The target is an acetolactate synthase small subunit-like ACT domain-containing protein from Garciella nitratireducens.

Target sequence: MEKKLLALVNNEPEVLIRITELLRRKGIKIKNISMNQIENTNWASLTIVFFLENEHKMMNIYYSIKKMENVIQLEKIKNEEIQNQFQFLEKAIL

Starting nanobody, numbered sequentially along its chain: QVQLQESGGGLVQAGGSLRLSCAASGSDSGLSIMGWYRQAPGKLRELVAAILPSGEADYADSVKGRFTISRDNAKNTVYLQMNSLKAEDTAVYYCNAVLLVLLQLDSYWGQGTQVTVSS

This is the structural model for those sequences.
């Protein structure tokens, strides 16, 4: 199953090294990784897309990245949360 | 949809001060980065200052020591105190807000406010 993380990070190459090493140790196949400077700042957005079925392992990866020194903010969307949000809007019980 | 409302621009003599404000509305989530950019005629837009919710700030070298950015997280408002203004600070100043939600990085811009520094 495809998982996506979006992070706000310090614009340092070290953050890519640490994240890719974590994914390598966990045997994670990367679909996409992209780091983009936030215009003229020392910060960057970092998008990571990978395949993972094990939700417990997903939570371990999430918190391991979240506590890294150069990671300022980390966002994760569970497929269930997106699906429930769209189903609620489309088939509104309200 | 985040809307940014800027205020505080105008005409000021060199050596003077101005305070810019920018209030963000229309977001249920807290904004990640708020800041100010400026653009003078014929020049590229450049960072002036940006600030995280923690208060950590990033400044352009040309304004360090003269400008101070701050924010009120409860009001989603960013401020730019501009002291010791110089003619080279003359530009349109744009408020910027960055929001990380739902695995998107959304960037919002104000309409801009003119700052003119006369000698």
């Amino acid at each position: 199953m495809e998982k996506k993380l979006l992070a706000l990070v310090n614009n340092e190459p070290e953050v890519l090294i640490r994240i890719t090493e974590l994914l390598r140790r966990k045997g994670i196949k990367i679909k996409n990784i992209s780091m983009n400077q936030i215009e003229n700042t020392n910060w960057a957005s970092l998008t990571i897309v990978f395949f993972l079925e094990n939700e417990h392992k997903m939570m371990n990866i999430y918190y391991s990245i979240k506590k890294m020194e150069n990671v300022i903010q980390l966002e994760k969307i569970k497929n269930e949360e997106i699906q429930n949000q769209f189903q609620f809007l489309e088939k509104a019980i309200l | 949809q985040v809307q940014l409302q800027e205020s505080g621009g105008g005409l000021v003599q060199a050596g003077g001060s101005l305070r810019l404000s920018c209030a963000a509305s229309g977001s249920d989530s807290g904004l990640s980065i708020m800041g100010w950019y400026r653009q003078a005629p014929g020049k590229l837009r450049e960072l002036v200052a940006a600030i995280l919710p923690s208060g950590e700030a990033d400044y352009a070298d040309s304004v360090k020591g003269r400008f101070t950015i701050s924010r009120d997280n409860a009001k989603n408002t960013v401020y730019l105190q501009m002291n010791s203004l110089k003619a080279e600070d003359t530009a349109v100043y744009y408020c910027n807000a960055v929001l990380l939600v739902l695995l998107q990085l959304d960037s919002y811009w104000g309409q801009g406010t003119q700052v003119t520094v006369s000698s």

All structures and outcomes here are computed predictions, and none has been tested by experiment.

What does I33L+A50I do to the starting nanobody, whose Ile33 rests against the target's Leu8, Ile38 and Trp43, and whose Ala50 also meets Trp43? The modelled interaction gets weaker, and the mutant has no reliable placement on the target. A larger side chain at 50 may crowd the tryptophan, but the swaps cannot be separated here. The starting design remains the parent sequence, against which mutants are compared.

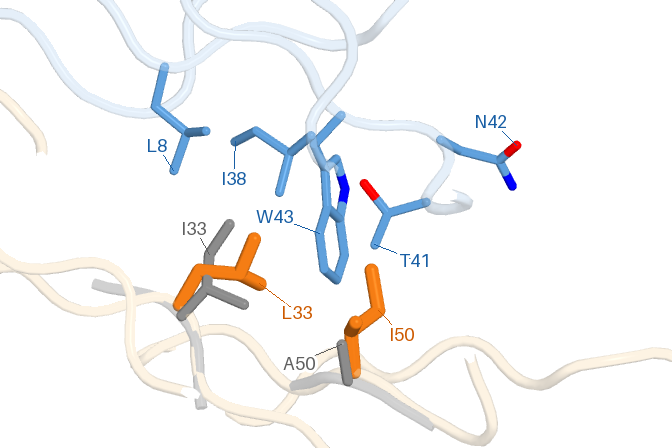
I33L+A50I near the target's Leu8, Ile38 and Trp43, with old side chains gray, new ones orange and target residues blue. Only one of the repeated predictions is pictured each time, with dashes for its possible hydrogen bonds; the text counts only contacts that most of the models share.

How does G30P+L103A fare, when the binder's Gly30 has no lasting contact and Leu103, in CDR3, lies against the target's Lys4 and Ile77? The pair is predicted to be neutral and is not kept. Pro30 makes no steady contact either, while Ala103 keeps Ile77 and gives up Lys4, suggesting that leucine's extra length adds little.

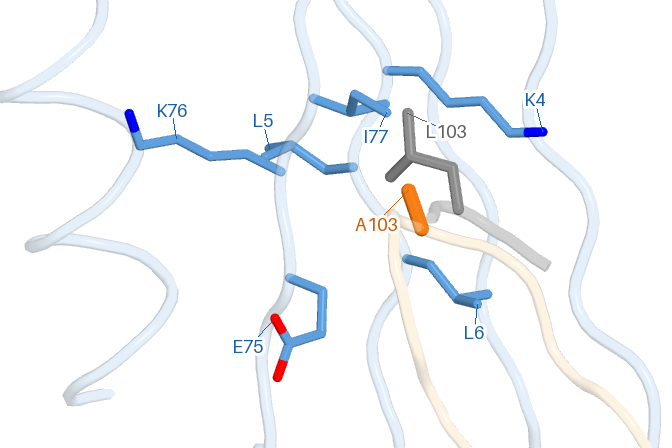
L103A beside the target's Lys4 and Ile77.

What about I33L+P53V+L100I? Besides Ile33, it replaces the binder's Pro53, which has no regular partner, and Leu100, which covers the target's Leu6 and Leu8. Predicted affinity stays about level, so the parent sequence stands. Ile100 keeps the same partners and Val53 finds none, while Leu33 loses the target's Leu8 and Ala50 loses Trp43. Since I33L is tolerated here, A50I becomes the likelier culprit in the first mutant.

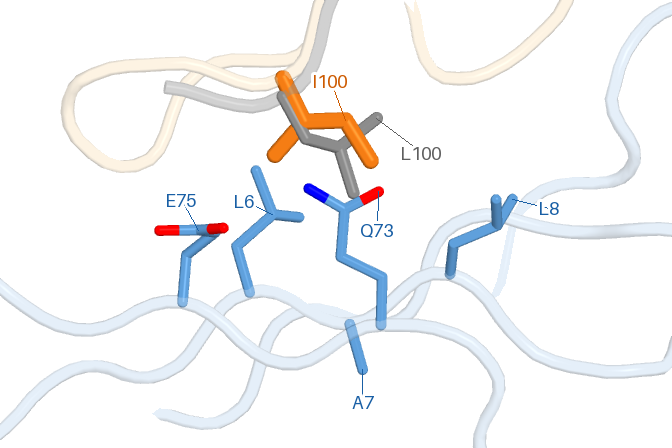
L100I near the target's Leu6 and Leu8.

Where does S32A+L52S+L103V lead? The binder's Ser32 hydrogen-bonds to the target's Gln73, Leu52 in CDR2 nestles against Trp43 and Ile72, and Leu103 meets Lys4 and Ile77. These swaps are expected to reduce affinity, and no dependable binding arrangement emerges. Position 103 has already accepted alanine, so the missing hydroxyl at 32 or the lost hydrophobic bulk at 52 is the more plausible cause.

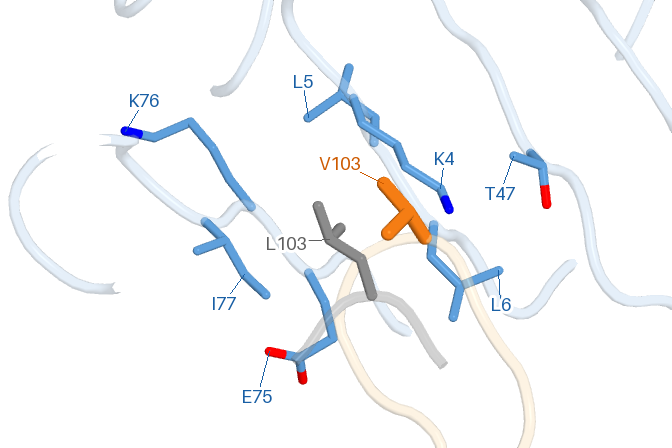
L103V beside the target's Lys4 and Ile77.

What follows from L102G+L103A+Q104T in CDR3, where Leu102 and Leu103 both lean on the target's Ile77 and Gln104 grazes Leu6? Predicted affinity rises, and this mutant becomes the parent sequence. Ala103 still sits against Ile77, Gly102 only brushes the target's Glu75 to Ile77 and Glu81, and Thr104 skims Leu6 and Gln85. The binder's Leu105 loosens from the target's Ile38. The contacts do not explain the gain, though a less bulky, more flexible loop may settle more easily along the target's strand.

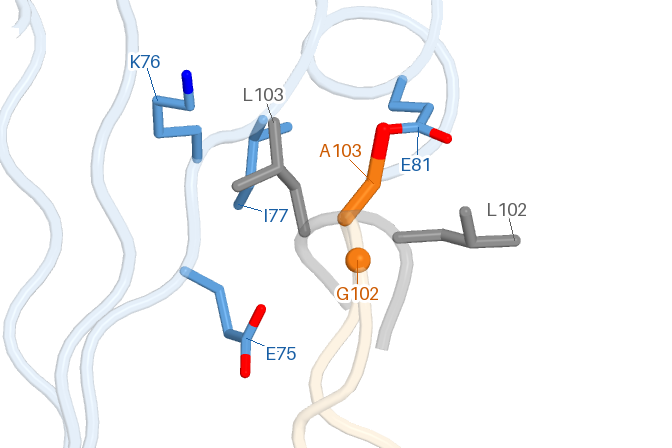
L102G+L103A near the target's Glu75, Lys76, Ile77 and Glu81.

How does this parent sequence respond to L52I+L100F+G102R? Its Leu52 meets the target's Trp43 and Ile72, Leu100 covers Leu6 and Leu8 with a backbone hydrogen bond to Gln73, and Gly102 makes only glancing contacts. The combination is predicted to be deleterious and is dropped. Ile52 keeps its partners, Arg102 barely reaches the target's Glu81 and Gln85, and Phe100 spreads over Leu6 to Leu8, Gln73 and Glu75 without the hydrogen bond. The ring may fit poorly despite touching more, or the loop may miss its glycine.

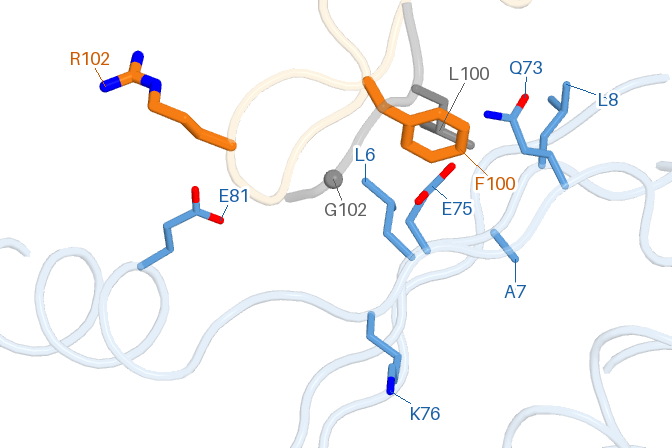
L100F+G102R near the target's Leu6, Leu8, Gln73, Glu75 and Glu81.

What comes of A57T+V101A, at binder positions that just graze the target's Trp43 and Glu75, respectively? The swaps are predicted to be harmless but bring no gain, and they are not retained. Thr57 still grazes Trp43 and Ala101 has no steady partner, as might be expected at the margins of an interface.

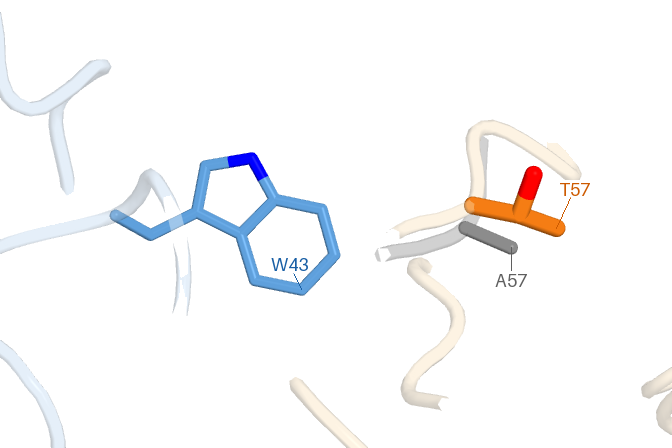
A57T beside the target's Trp43.

And S32N+L52P+D58N? The binder's Ser32 bonds to the target's Gln73, Leu52 meets Trp43 and Ile72, and Asp58 lies against Asn42 and Trp43, hydrogen-bonding to the side chain and backbone of Asn42. Predicted affinity falls, and the parent sequence stays. The nanobody docks differently, with Asn32 out of steady contact, Pro52 only near the target's Ile72 and Gln73, and Asn58 merely brushing Trp43. Several anchors vanish together, so none can take the blame alone.

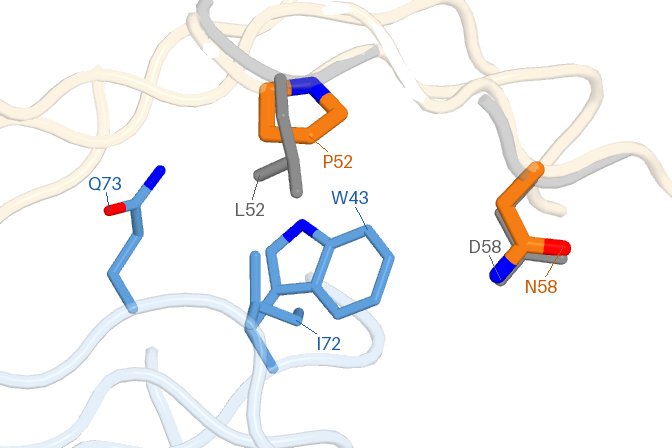
L52P+D58N near the target's Trp43, Ile72 and Gln73.

What is the effect of A57V+D58Y, which replaces the binder's light touch on the target's Trp43 and its hydrogen bonds to Asn42? The modelled interaction weakens, so the mutant is set aside. Neither new residue holds a contact, and the nanobody slides: its framework Tyr37 leaves the target's Glu39 for Thr41, and its Ile33 trades Ile38 for Ile72. Position 57 has accepted the similarly shaped threonine, so the likelier cause is losing Asp58, whose carboxylate is well suited to accepting hydrogen bonds from the target's loop.

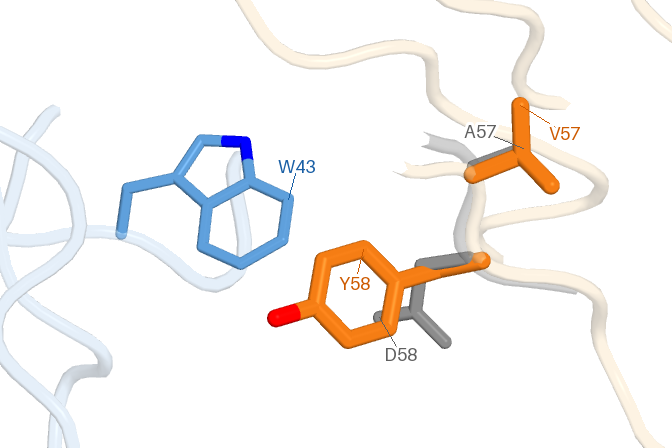
A57V+D58Y beside the target's Trp43.

How does I33M+A50W+D58N turn out, given that all three original binder residues touch the target's Trp43, with Ile33 also on Leu8 and Ile38 and Asp58 bonded to Asn42? It is predicted to be harmful and goes no further. Met33 and Trp50 still reach Trp43, but the binder shifts and Asn58 has no lasting contact. The binder's Tyr37 moves from the target's Glu39 to Asn42, and its Arg45 loses a salt bridge to Glu39. Added bulk at 50 could be pushing the framework out of register, although D58N may contribute.

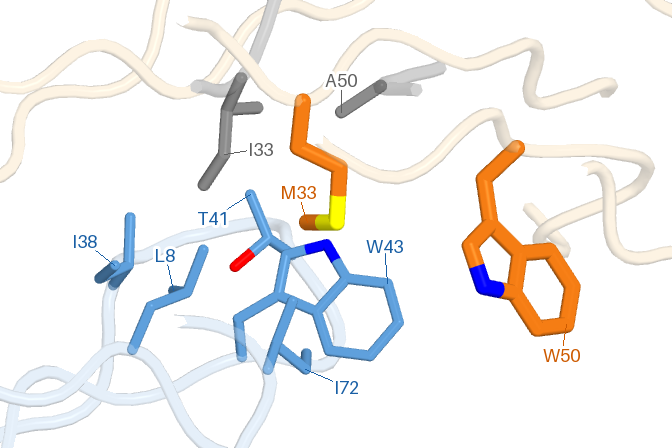
I33M+A50W near the target's Leu8, Ile38, Trp43 and Ile72.

What happens with I33T+L105I, when the binder's Ile33 sits against the target's Leu8, Ile38 and Trp43, and Leu105 lightly touches Leu6, Ile38 and Ser45? Predicted affinity drops steeply, leaving no credible model of the complex and no change of parent sequence. Threonine puts a smaller, polar group on a hydrophobic patch that accepted leucine, which could explain the loss, though the altered branching at 105 may matter too.

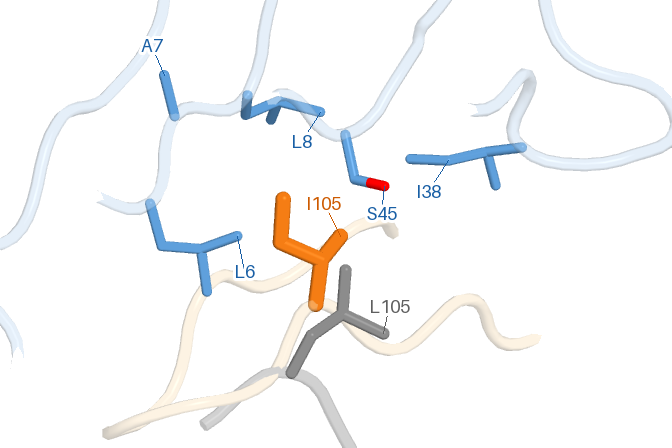
L105I near the target's Leu6, Ile38 and Ser45.

Next, what of L52V+L100Y+T104S? The binder's Leu52 rests on the target's Trp43 and Ile72, Leu100 engages Leu6, Leu8 and Gln73, and Thr104 skims Leu6 and Gln85. The set is expected to reduce affinity greatly and is discarded. The mutant's position on the target is uncertain, but valine may be too short at 52, and tyrosine, like phenylalanine, may be too large at 100.

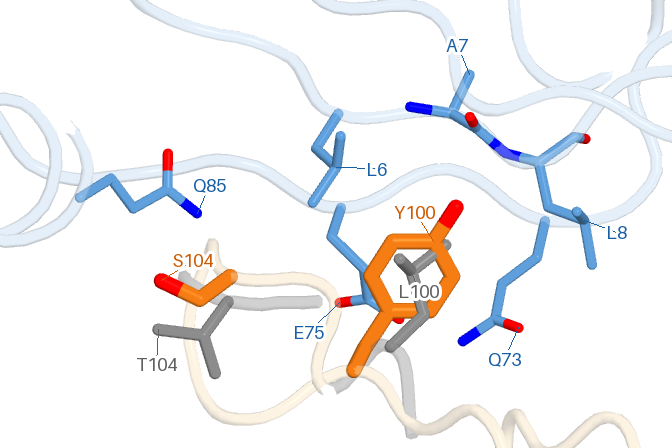
L100Y+T104S near the target's Leu6, Leu8, Gln73 and Gln85.

What does L100I+S107R bring, pairing a swap at the binder's contact with the target's Leu6, Leu8 and Gln73 with one at Ser107, which has no steady partner? The modelled interaction gets stronger, and both swaps enter the parent sequence. Arg107 forms a salt bridge with the target's Glu39, and Ile100 lies against Leu6, Gln73 and Glu75. The binder's Glu56 now meets the target's Trp43, and the backbone of its Ala103 hydrogen-bonds to Lys4. L100I appeared earlier in a neutral mutant, so the new charge pair is the likelier source of the gain, though it is not tested alone.

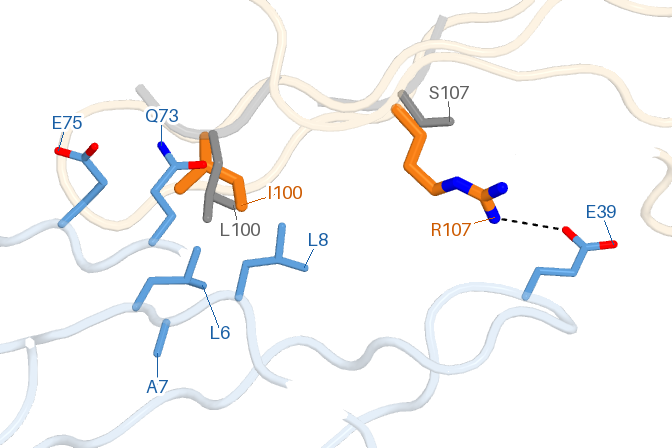
L100I+S107R near the target's Leu6, Glu39, Gln73 and Glu75.

How does E56M+I100W compare, replacing the binder's Glu56 against the target's Trp43 and Ile100 against Leu6, Gln73 and Glu75? It is predicted to be strongly deleterious, with no trustworthy docking, and is not adopted. Every aromatic residue tried at 100 has come with a loss, which suggests limited room there, although each had other swaps alongside.

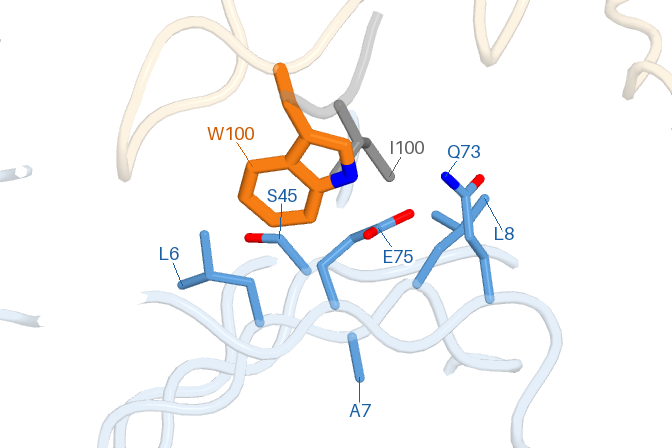
I100W near the target's Leu6, Gln73 and Glu75.

Where does A57M+I100T+A103Q leave the design? The binder's Ala57 grazes the target's Trp43, Ile100 meets Leu6, Gln73 and Glu75, and Ala103 tucks against Lys4, Lys76 and Ile77 with its backbone bonded to Lys4. The modelled interaction becomes much weaker, and the parent sequence holds. No convincing complex is found. Threonine may be too polar to cover the target's Leu6, and glutamine may crowd the close approach at 103.

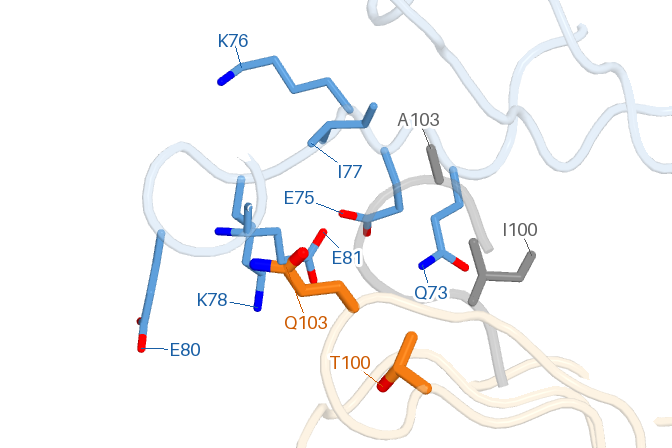
I100T+A103Q near the target's Gln73, Glu75, Lys76 and Ile77.

What about L31F+P53A+A57T, where the binder's Leu31 and Pro53 have no regular partners and Ala57 grazes the target's Trp43? The trio is predicted to be beneficial and becomes the parent sequence. Phe31 and Ala53 make no steady contacts and Thr57 only grazes Trp43, while the binder's Glu56 and Ala103 lose their hold on the target's Trp43 and Lys76, respectively. The contacts offer no explanation. A57T was earlier part of a neutral mutant, so an indirect effect of the other swaps on loop shape is one possibility.

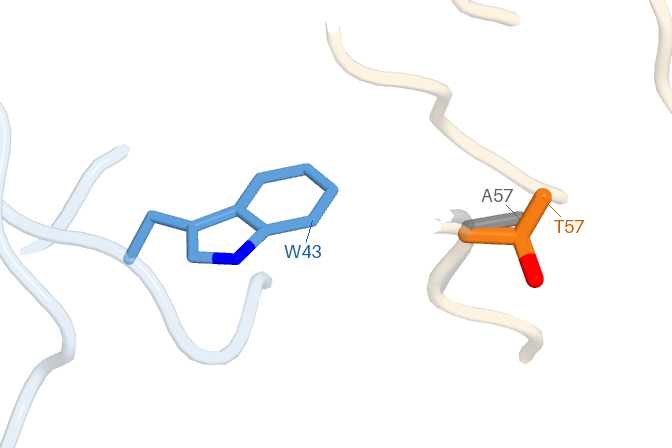
A57T next to the target's Trp43.

What results from L52N+D58N+A103K? The binder's Leu52 rests on the target's Trp43 and Ile72, Asp58 fits against Thr41 to Trp43 while bonding to Asn42, and Ala103 meets Lys4 and Ile77. Predicted affinity falls sharply, and the mutant, which has no well-defined placement, is dropped. Asn52 would bring a polar group onto a hydrophobic surface, Asn58 lacks the carboxylate, and Lys103 would put like charges together at the target's Lys4. Any of these could be responsible.

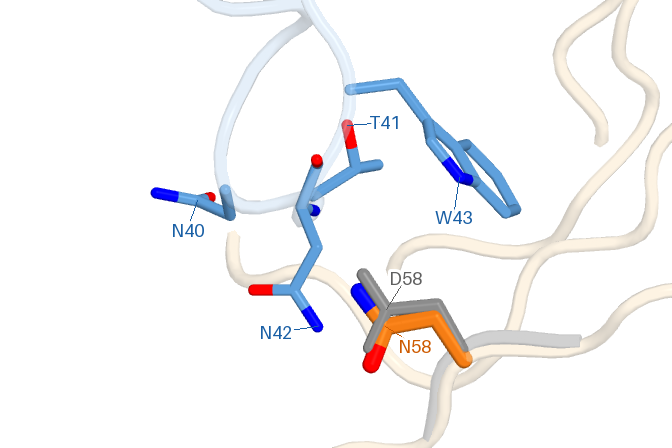
D58N near the target's Thr41, Asn42 and Trp43.

The best design overall carries L31F+P53A+A57T+L100I+L102G+L103A+Q104T+S107R. It has a confidently modelled interface and is predicted to bind far better than the starting nanobody.

Final sequence: QVQLQESGGGLVQAGGSLRLSCAASGSDSGFSIMGWYRQAPGKLRELVAAILASGETDYADSVKGRFTISRDNAKNTVYLQMNSLKAEDTAVYYCNAVLIVGATLDRYWGQGTQVTVSS

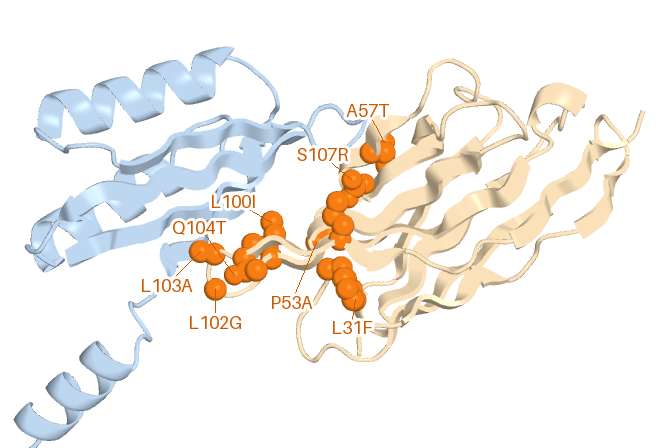
The whole final complex, with the target pale blue, the binder pale orange and side chains that differ from the start as orange spheres.

For this target, the predictions favor a binder that surrounds Trp43 and the neighboring Leu8, Ile38 and Ile72 with modest hydrophobic side chains: isoleucine or leucine at binder position 33, alanine at 50 and leucine at 52. Polar contacts appear to set the register, with the binder's Ser32 bonded to the target's Gln73, Asp58 to Asn42, and Tyr37, Arg45 and Arg107 gathered on Glu39. The framework's Leu47 covers the target's Asn40 and Thr41. In CDR3, the predictions favor isoleucine or leucine at 100 over the target's Leu6, and a compact Gly102, Ala103 and Thr104 stretch that brings Ala103 against Lys4 and Ile77.

They disfavor replacing the binder's Ser32, Leu52 or Asp58, enlarging Ala50, placing aromatic rings at 100, putting polar residues at 33 or 100, and putting long polar ones at 103. Every mutant changes several residues at once, so these preferences are inferred from combinations and remain tentative for any single position.